How does a binder grip a mostly helical surface where charged side chains lie among aromatic and aliphatic ones? Covering the greasy parts is favorable, but any charge buried along with them needs a partner to replace the water it loses. That is the problem posed here for a nanobody by a DUF4376 domain-containing protein from Acinetobacter.

Target: MDNVFYFANVDKQALDIRQSDADLGDGYQLISSDEHDKLYTAINNQCVFFKDLTISTPRPSAYSKLENGVWVDSRTDIQKREDYLATLSPLTQRQFKLALLQNNLLDKTEAAINAISDSTKKSQINIEYNYAGSFERQSDSVLYMVNLLQLTDDQVDQMWQQAMKL

Starting nanobody: DVQLQASGGGSVQAGGSLRLSCVASQNIDDIFTMGWYRQVPGSQRERVALIFDVFDIYAGSVEGRFTISRDNAKNSIYLQMNNLKPEDSAVYYCRASNFGTYWGQGTQVTVSS

In silico complex, binder last:
């Protein structure tokens, strides 16, 4: 005869198993073996469970919180943008130039740099373009060049993500 | 090294205006770019506006409301902030970039509803 008891605590999002102890107190409720197994799998899959033992969808991200049964990203738009930009690693000279080439922008970029009227600014951008060890997504030189090309943030972000894999 | 002094922050009701100033210790003609960043507690500094020789760049959230300008005779840049929103509340920092990156001290902008 197996005297195994299964418990769930909704407030703690916790499960427990005891032998010969049918009452844990402290908000724990008896559940079936099948309910325990389902909830255990759900917790391991980043779900939460409710008082009626129904299960949420998996938590979509580390930033999600549950509001009225629906996952909500807890970050401001500024925070989301900064976190996304942090995923865009610096590009090598090779990656940067290949990204321009693959998007038919290599000749256009060099022509735009050559058309800069201020000779000091032109020289500064040429030095970055030709001799920078790496290119950072938010550096002044990259921002200057993408503005010369009239590229949107979305276009640059997509090109950057592809270039990181080259 | 470039030293920067920012001023002009304060408290204003939503819809109001403020003008920030930043004075540089050297001739700003020799500086590649200058601009304004802002920071709220718990976030990284975000770019608000940069001024280059041929154009200005703005964050999308402030475009049409904020204007960056320069006065070379006063070694200064300015940020005219119109139609301010509570979301614009932050510490604003002046930045210069040449052969290094230099920051001014912050000036607090507080916008109440």
């Amino acid at each position: 005869m197996d005297n195994v008891f299964y418990f769930a605590n909704v407030d703690k999002q916790a499960l427990d198993i005891r032998q010969s102890d049918a009452d844990l107190g402290d908000g724990y409720q008896l559940i079936s073996s099948d309910e325990h197994d389902k909830l255990y799998t759900a917790i391991n899959n980043q779900c939460v469970f409710f008082k009626d033992l129904t299960i949420s969808t998996p938590r979509p991200s580390a930033y999600s919180k549950l509001e009225n049964g629906v996952w909500v990203d807890s970050r401001t738009d500024i925070q989301k943008r900064e976190d996304y930009l942090a995923t865009l690693s610096p590009l090598t000279q090779r990656q940067f130039k290949l990204a321009l080439l693959q998007n038919n922008l290599l000749d256009k970029t060099e022509a735009a740099i050559n058309a800069i009227s201020d000779s000091t600014k032109k020289s500064q951008i040429n030095i970055e373009y030709n001799y920078a060890g790496s290119f950072e997504r938010q550096s002044d030189s990259v921002l200057y060049m993408v503005n010369l090309l009239q590229l949107t943030d979305d276009q640059v972000d997509q090109m950057w993500q592809q270039a990181m894999k080259l | 090294d470039v030293q920067l002094q920012a001023s002009g922050g304060g408290s204003v009701q939503a819809g109001g205006s403020l003008r920030l100033s930043c004075v540089a210790s050297q001739n700003i003609d020799d500086i590649f770019t200058m601009g304004w960043y802002r920071q709220v507690p718990g976030s990284q500094r975000e770019r608000v506006a940069l001024i280059f020789d041929v154009f200005d760049i703005y964050a999308g959230s402030v475009e049409g409301r904020f204007t960056i300008s320069r006065d070379n005779a006063k070694n200064s840049i300015y940020l005219q902030m119109n139609n301010l929103k509570p979301e614009d509340s932050a510490v604003y920092y002046c930045r210069a970039s040449n052969f290094g990156t230099y920051w001014g001290q912050g000036t607090q902008v507080t916008v109440s509803s």

All structures and outcomes here are computed, not measured, and real binding may differ. Numbering is sequential along each chain, not by an antibody scheme. Residues named below belong to the target if numbered 118 or higher, and otherwise to the nanobody. Each trial modifies the incumbent, the best design so far, and is compared with it.

## Trial 1: position 55

What does F55L do in CDR2, where the phenylalanine rests against Y144, N147 and L148? It is predicted to diminish binding, so the starting design stays. The variant has no reliable placement on the target. Leucine is still hydrophobic, but may cover this patch less well than a flat ring.

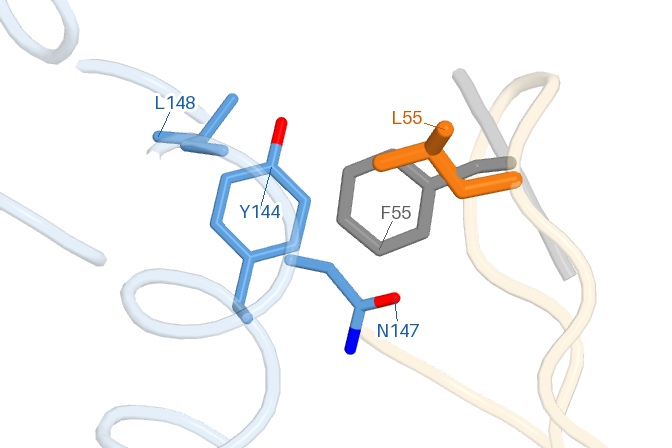
F55L beside Y144, N147 and L148, with the old side chain gray, the new one orange and target residues blue. Each close-up shows one of several predicted models, with close polar atoms joined by dashes; the discussion ignores those that don't recur across predictions.

## Trial 2: positions 29, 55 and 95

D29 grazes K121, F55 lies on the Y144 patch, and R95 in CDR3 forms a salt bridge with D140. How does D29Y/F55M/R95H fare? The predicted loss is large, and the binding geometry becomes uncertain. Histidine is shorter than arginine and mostly neutral, so a broken salt bridge is plausible, though any of the three substitutions could contribute.

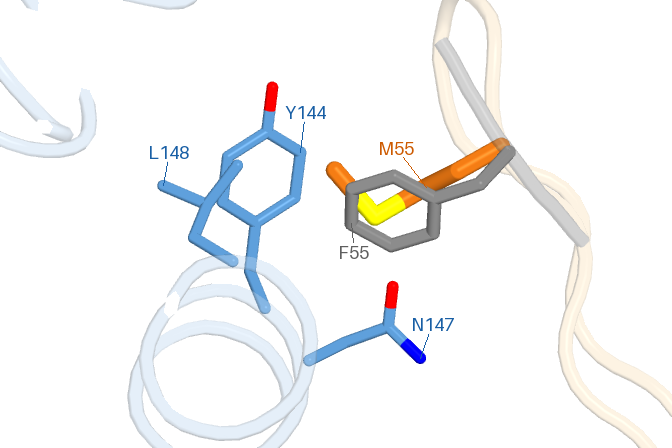
F55M overlaid on the earlier pose, near Y144, N147 and L148.

## Trial 3: positions 32, 50 and 95

What follows from F32L/L50F/R95G? F32 in CDR1 contacts K121, Q124, I125, D140 and Y144, L50 brushes D140 and L143, and R95 pairs with D140. The combination is predicted to destabilize the complex severely, leaving no dependable pose. Glycine cannot supply the salt bridge, but that effect is inseparable from the altered packing.

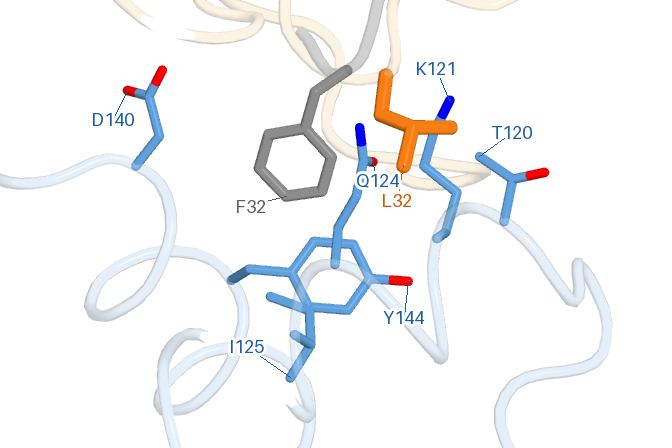
F32L overlaid on the earlier pose, among T120, K121, Q124, I125, D140 and Y144.

## Trial 4: position 33

T33 in CDR1 leans on D140. What happens when T33S removes its methyl group? This is predicted to boost binding, and S33 joins the incumbent. Serine keeps the contact and adds a hydrogen bond to D140, perhaps because its hydroxyl can turn more freely. F52 also reaches D140, while F55 leaves L148 and S97 loses its own hydrogen bond to D140.

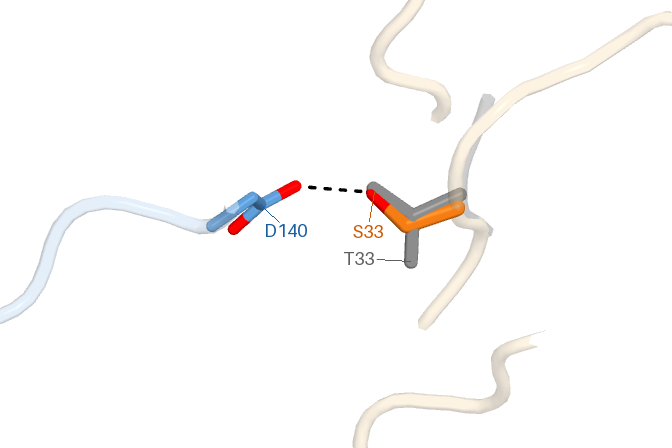
T33S next to D140.

## Trial 5: position 33

With S33 hydrogen-bonded to D140, what is the effect of S33N? It is predicted to be very harmful, and no convincing complex emerges. Asparagine can also donate hydrogen bonds, but its larger amide probably fits poorly so close to the carboxylate.

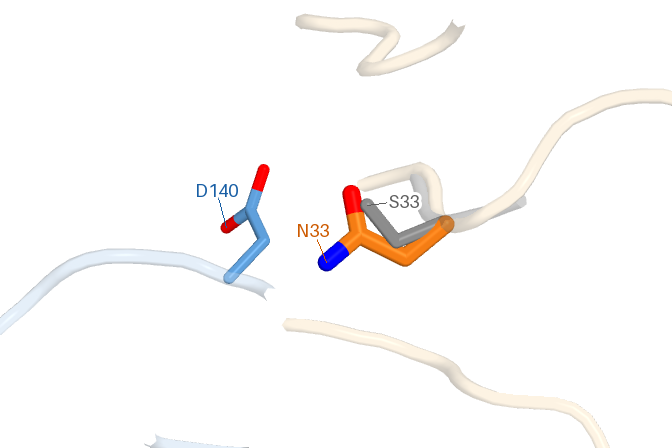
S33N next to D140.

## Trial 6: positions 54, 55 and 97

V54 only skims Y144, F55 contacts Y144 and N147, and S97 lightly touches D140. Where does V54I/F55L/S97G lead? It brings a predicted loss. I54 makes no lasting contact, L55 still meets Y144 and N147, and G97 remains at the edge of D140. So little changes that the contacts do not explain the result.

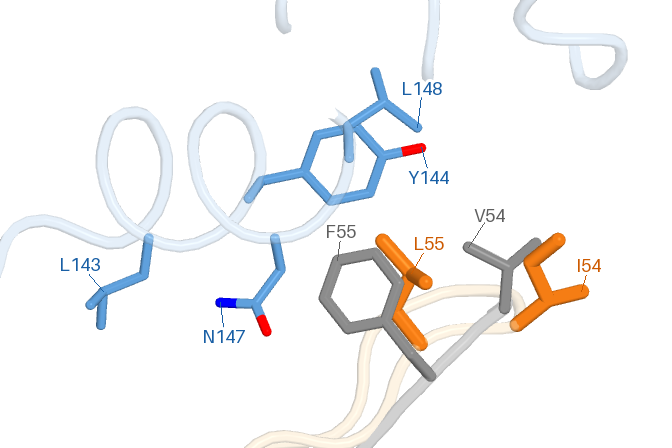
F55L and V54I with L143, Y144, N147 and L148.

## Trial 7: positions 32, 52 and 97

How does the interface respond to F32L/F52L/S97I? F32 now contacts Q124, D140, S141 and Y144, F52 in CDR2 covers D140 and Y144, and S97 brushes D140. Binding is predicted to diminish sharply, with no trustworthy pose. Removing both rings may leave Y144 poorly covered, although no single substitution can be blamed.

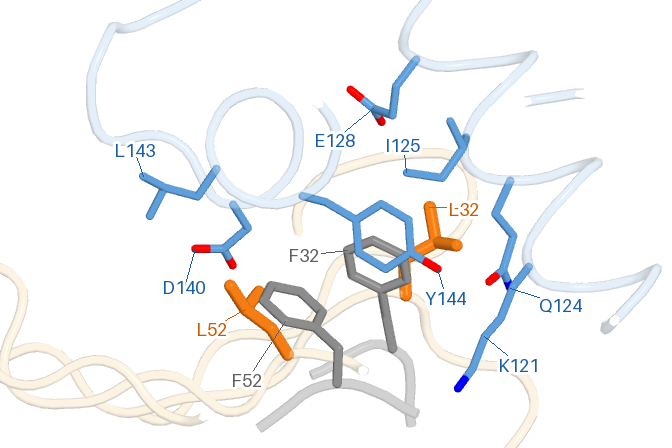
F32L and F52L with K121, Q124, I125, E128, D140, L143 and Y144.

## Trial 8: position 55

What if F55R puts a positive charge where the ring meets Y144 and N147? The result is a large predicted loss, and the nanobody's placement is unresolved. This uncharged patch probably offers little to repay stripping water from arginine.

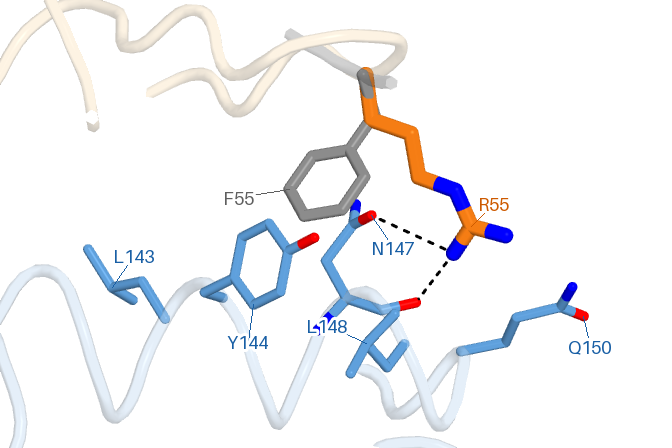
F55R with L143, Y144, N147, L148 and Q150.

## Trial 9: position 97

S97 in CDR3 makes only glancing contact with D140. What does S97K change? It is predicted to stabilize the complex, and K97 is carried forward alongside S33. Lysine lies against D140, and F52 gains contact with L143. Greater reach and a complementary charge may both help, though K97 shows no salt bridge.

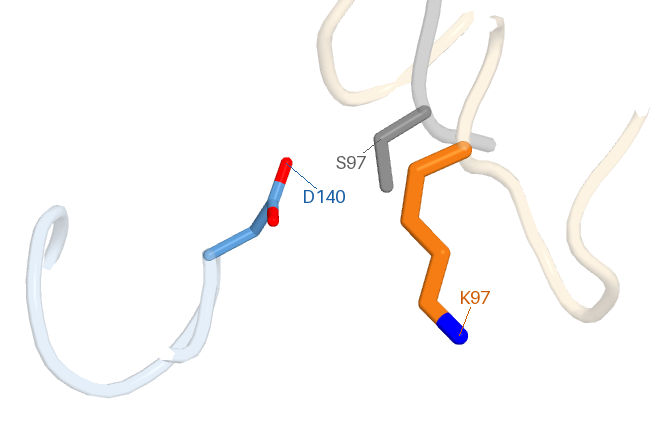
S97K next to D140.

## Trial 10: position 32

What does F32L do alone, replacing the ring that touches Q124, D140, S141 and Y144? It is predicted to diminish binding greatly, and is dropped. L32 has no stable hold on the target, D53 stops packing against Y144, and N98 loses its hydrogen bond to Q124. With these neighbors, the ring seems to support contacts beyond its own.

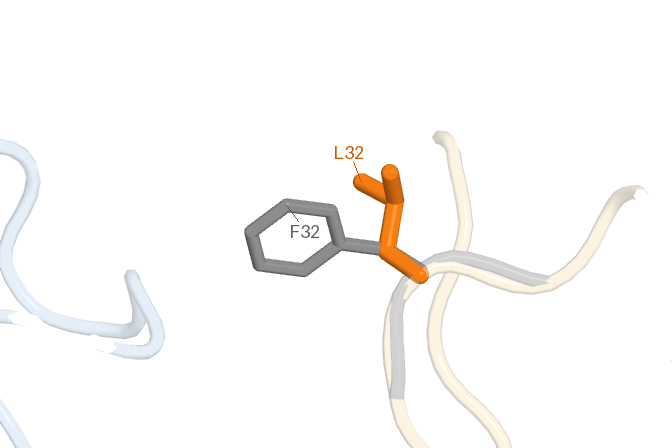
F32L, with the old binder overlaid on the new pose and no target residue close enough to draw.

## Trial 11: position 101

T101 in CDR3 has no persistent contact with the target. How does T101I turn out? It is predicted to be very harmful, and no pose can be assigned with confidence. Interface contacts do not account for this, though an effect on loop shape is conceivable.

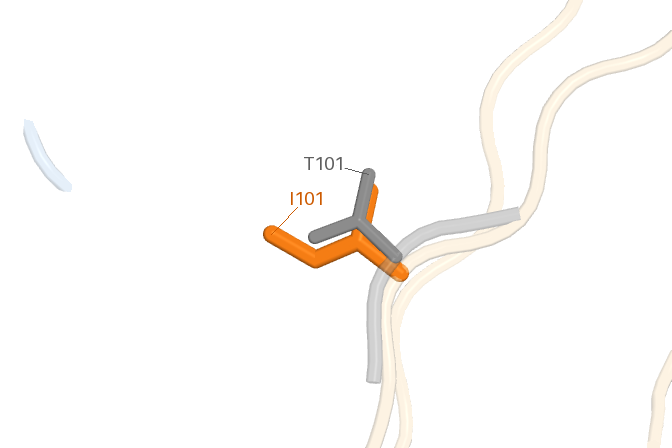
T101I overlaid on the earlier pose, with no target residue close enough to draw.

## Trial 12: positions 33, 50 and 52

S33 hydrogen-bonds to D140, L50 skims D140 and L143, and F52 spans D140, L143 and Y144. What comes of S33W/L50K/F52V? The complex is predicted to be strongly destabilized, its geometry left in doubt. Tryptophan may crowd D140, lysine may be awkward beside L143, and valine offers less packing surface, but these effects cannot be separated.

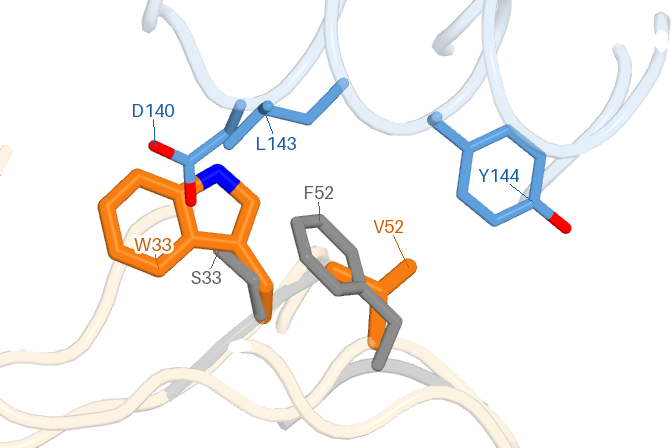
F52V and S33W overlaid on the earlier pose, near D140, L143 and Y144.

## Trial 13: position 29

The backbone of D29 in CDR1 now hydrogen-bonds to K121. What is the effect of lengthening its side chain with D29E? The substitution is predicted to be harmless but no improvement, so D29 stays. E29 only grazes K121, which suggests that the backbone bond contributes little here.

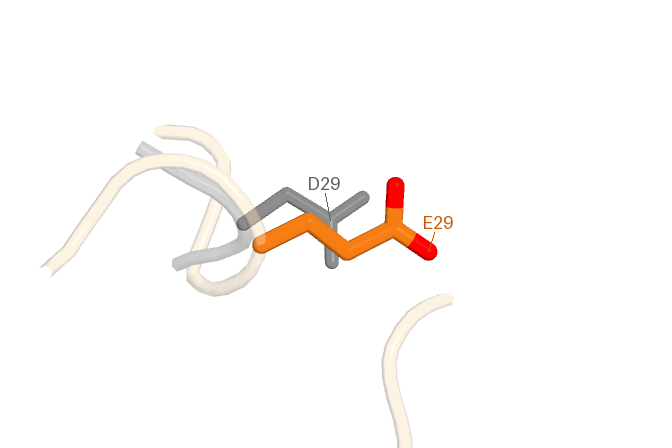
D29E, with no target residue close enough to draw.

## Trial 14: position 55

F55 still rests on Y144 and N147. How does F55R behave with K97 present? It gives a large predicted loss. R55 touches and hydrogen-bonds to N147 but leaves Y144. D53 trades its packing and hydrogen bond with Y144 for a salt bridge to K121, and D29 loses its backbone bond. The new polar contacts apparently cannot make up for uncovering the tyrosine.

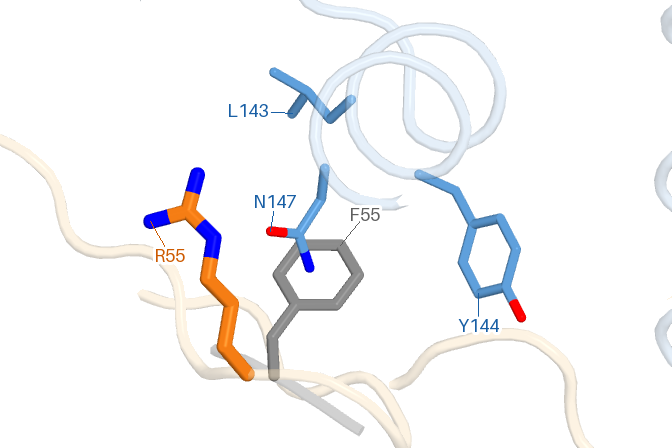
F55R with L143, Y144 and N147.

## Trial 15: position 52

What happens when F52N swaps the ring over D140, L143 and Y144 for an amide? Binding is predicted to diminish steeply, and the variant finds no credible pose. A small polar group is probably a poor cover for leucine and tyrosine.

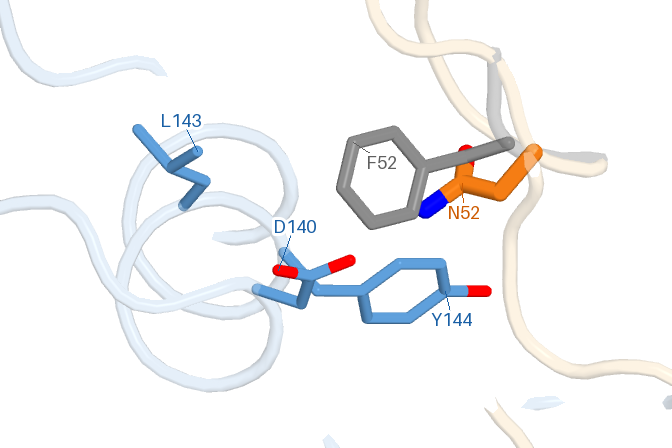
F52N overlaid on the earlier pose, near D140, L143 and Y144.

## Trial 16: positions 30, 32 and 98

D30 brushes Q124, F32 contacts Q124, D140, S141 and Y144, and N98 hydrogen-bonds to Q124. What does D30S/F32L/N98F produce? It yields a predicted gain, and all three substitutions enter the incumbent.

S30 hydrogen-bonds to D118 and touches T120, L32 nestles against I125, D140 and Y144, and both F98 and F99 meet T120. The framework residue R47 gains a salt bridge to D140, while D53 gives up its Y144 contacts and turns its packing on K121 into a salt bridge. Removing an acid near D118 and adding a ring at T120 may favor an arrangement that suits leucine. Since F32L alone was a predicted loss, its partners evidently matter, but neither is tested alone.

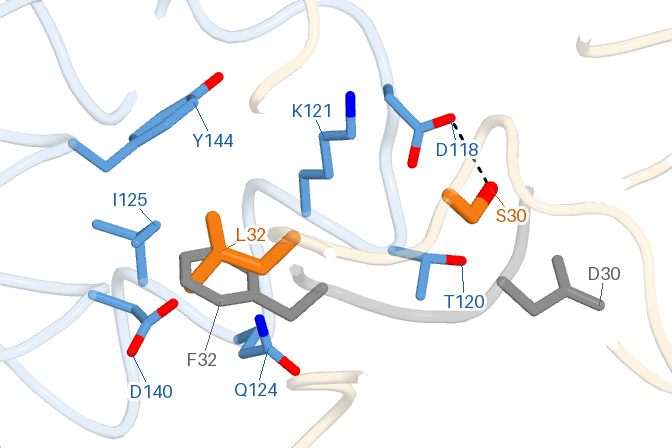
F32L and D30S with D118, T120, K121, Q124, I125, D140 and Y144.

## Trial 17: positions 31, 33 and 95

How does I31Y/S33K/R95H fare, given that I31 grazes K121, S33 hydrogen-bonds to D140 and R95 forms a salt bridge with it? It is predicted to be severely harmful, with no well-defined complex. Two partners of D140 change at once, and lysine may be too long for position 33 despite its charge. The tyrosine's share is unknown.

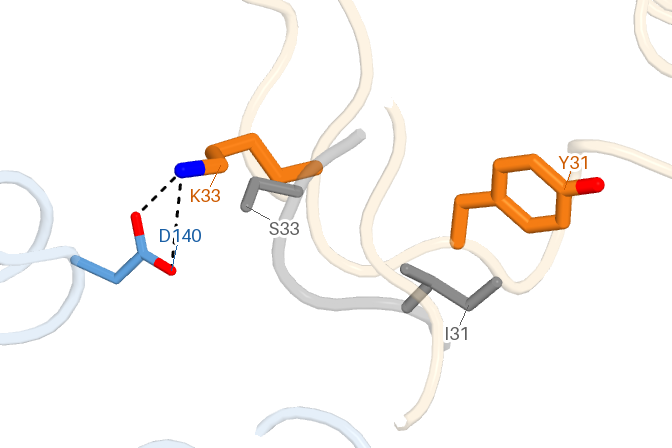
S33K and I31Y near D140.

## Trial 18: positions 30, 52 and 97

S30 engages D118 and T120, F52 covers D140, L143 and Y144, and K97 lies against D140. What results from S30T/F52L/K97I? The set is predicted to destabilize the complex and is not kept. T30 retains T120 but loses the D118 hydrogen bond, L52 holds only L143 and Y144, and I97 touches D140 without a positive charge. S33 gains packing on D140, but L32 leaves that residue and F55 leaves Y144. Several losses probably add up.

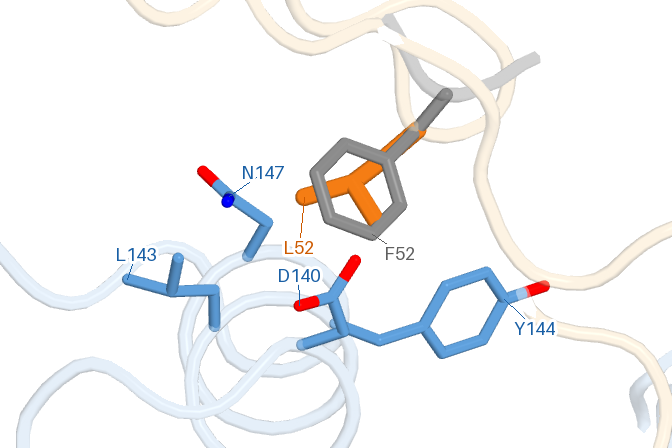
F52L with D140, L143, Y144 and N147.

## What this target wants

The best design is the one from trial 16, carrying D30S/F32L/T33S/S97K/N98F. Its interface is confidently modelled, and it is predicted to bind far better than the start.

Final nanobody: DVQLQASGGGSVQAGGSLRLSCVASQNIDSILSMGWYRQVPGSQRERVALIFDVFDIYAGSVEGRFTISRDNAKNSIYLQMNNLKPEDSAVYYCRAKFFGTYWGQGTQVTVSS

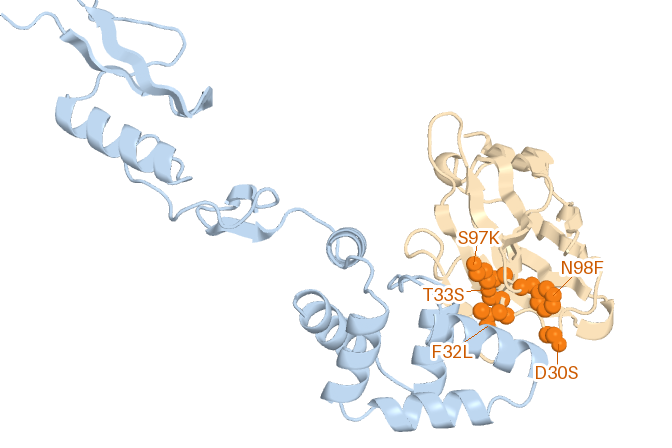
The final complex, with the target pale blue, the binder pale orange and side chains that differ from the start as orange spheres.

The predictions favor surrounding the target's D140 with hydrogen-bond donors and positive charge: a small serine at 33, lysine at 97, and salt bridges from R47 and R95. Every variant lacking R95 is a large predicted loss, though each has other substitutions too.

Over L143, Y144 and N147, they favor phenylalanine at 52 and 55. Position 32 depends on its neighbors, with leucine favored only in the company of S30 and F98. In that arrangement, S30 hydrogen-bonds to D118, D53 pairs with K121, F98 covers T120, and F99 lies across T120, Q124 and I127.

The predictions argue against larger side chains at 33, asparagine at 52, leucine or arginine at 55, and isoleucine at 101, even though that last position makes no steady contact with the target.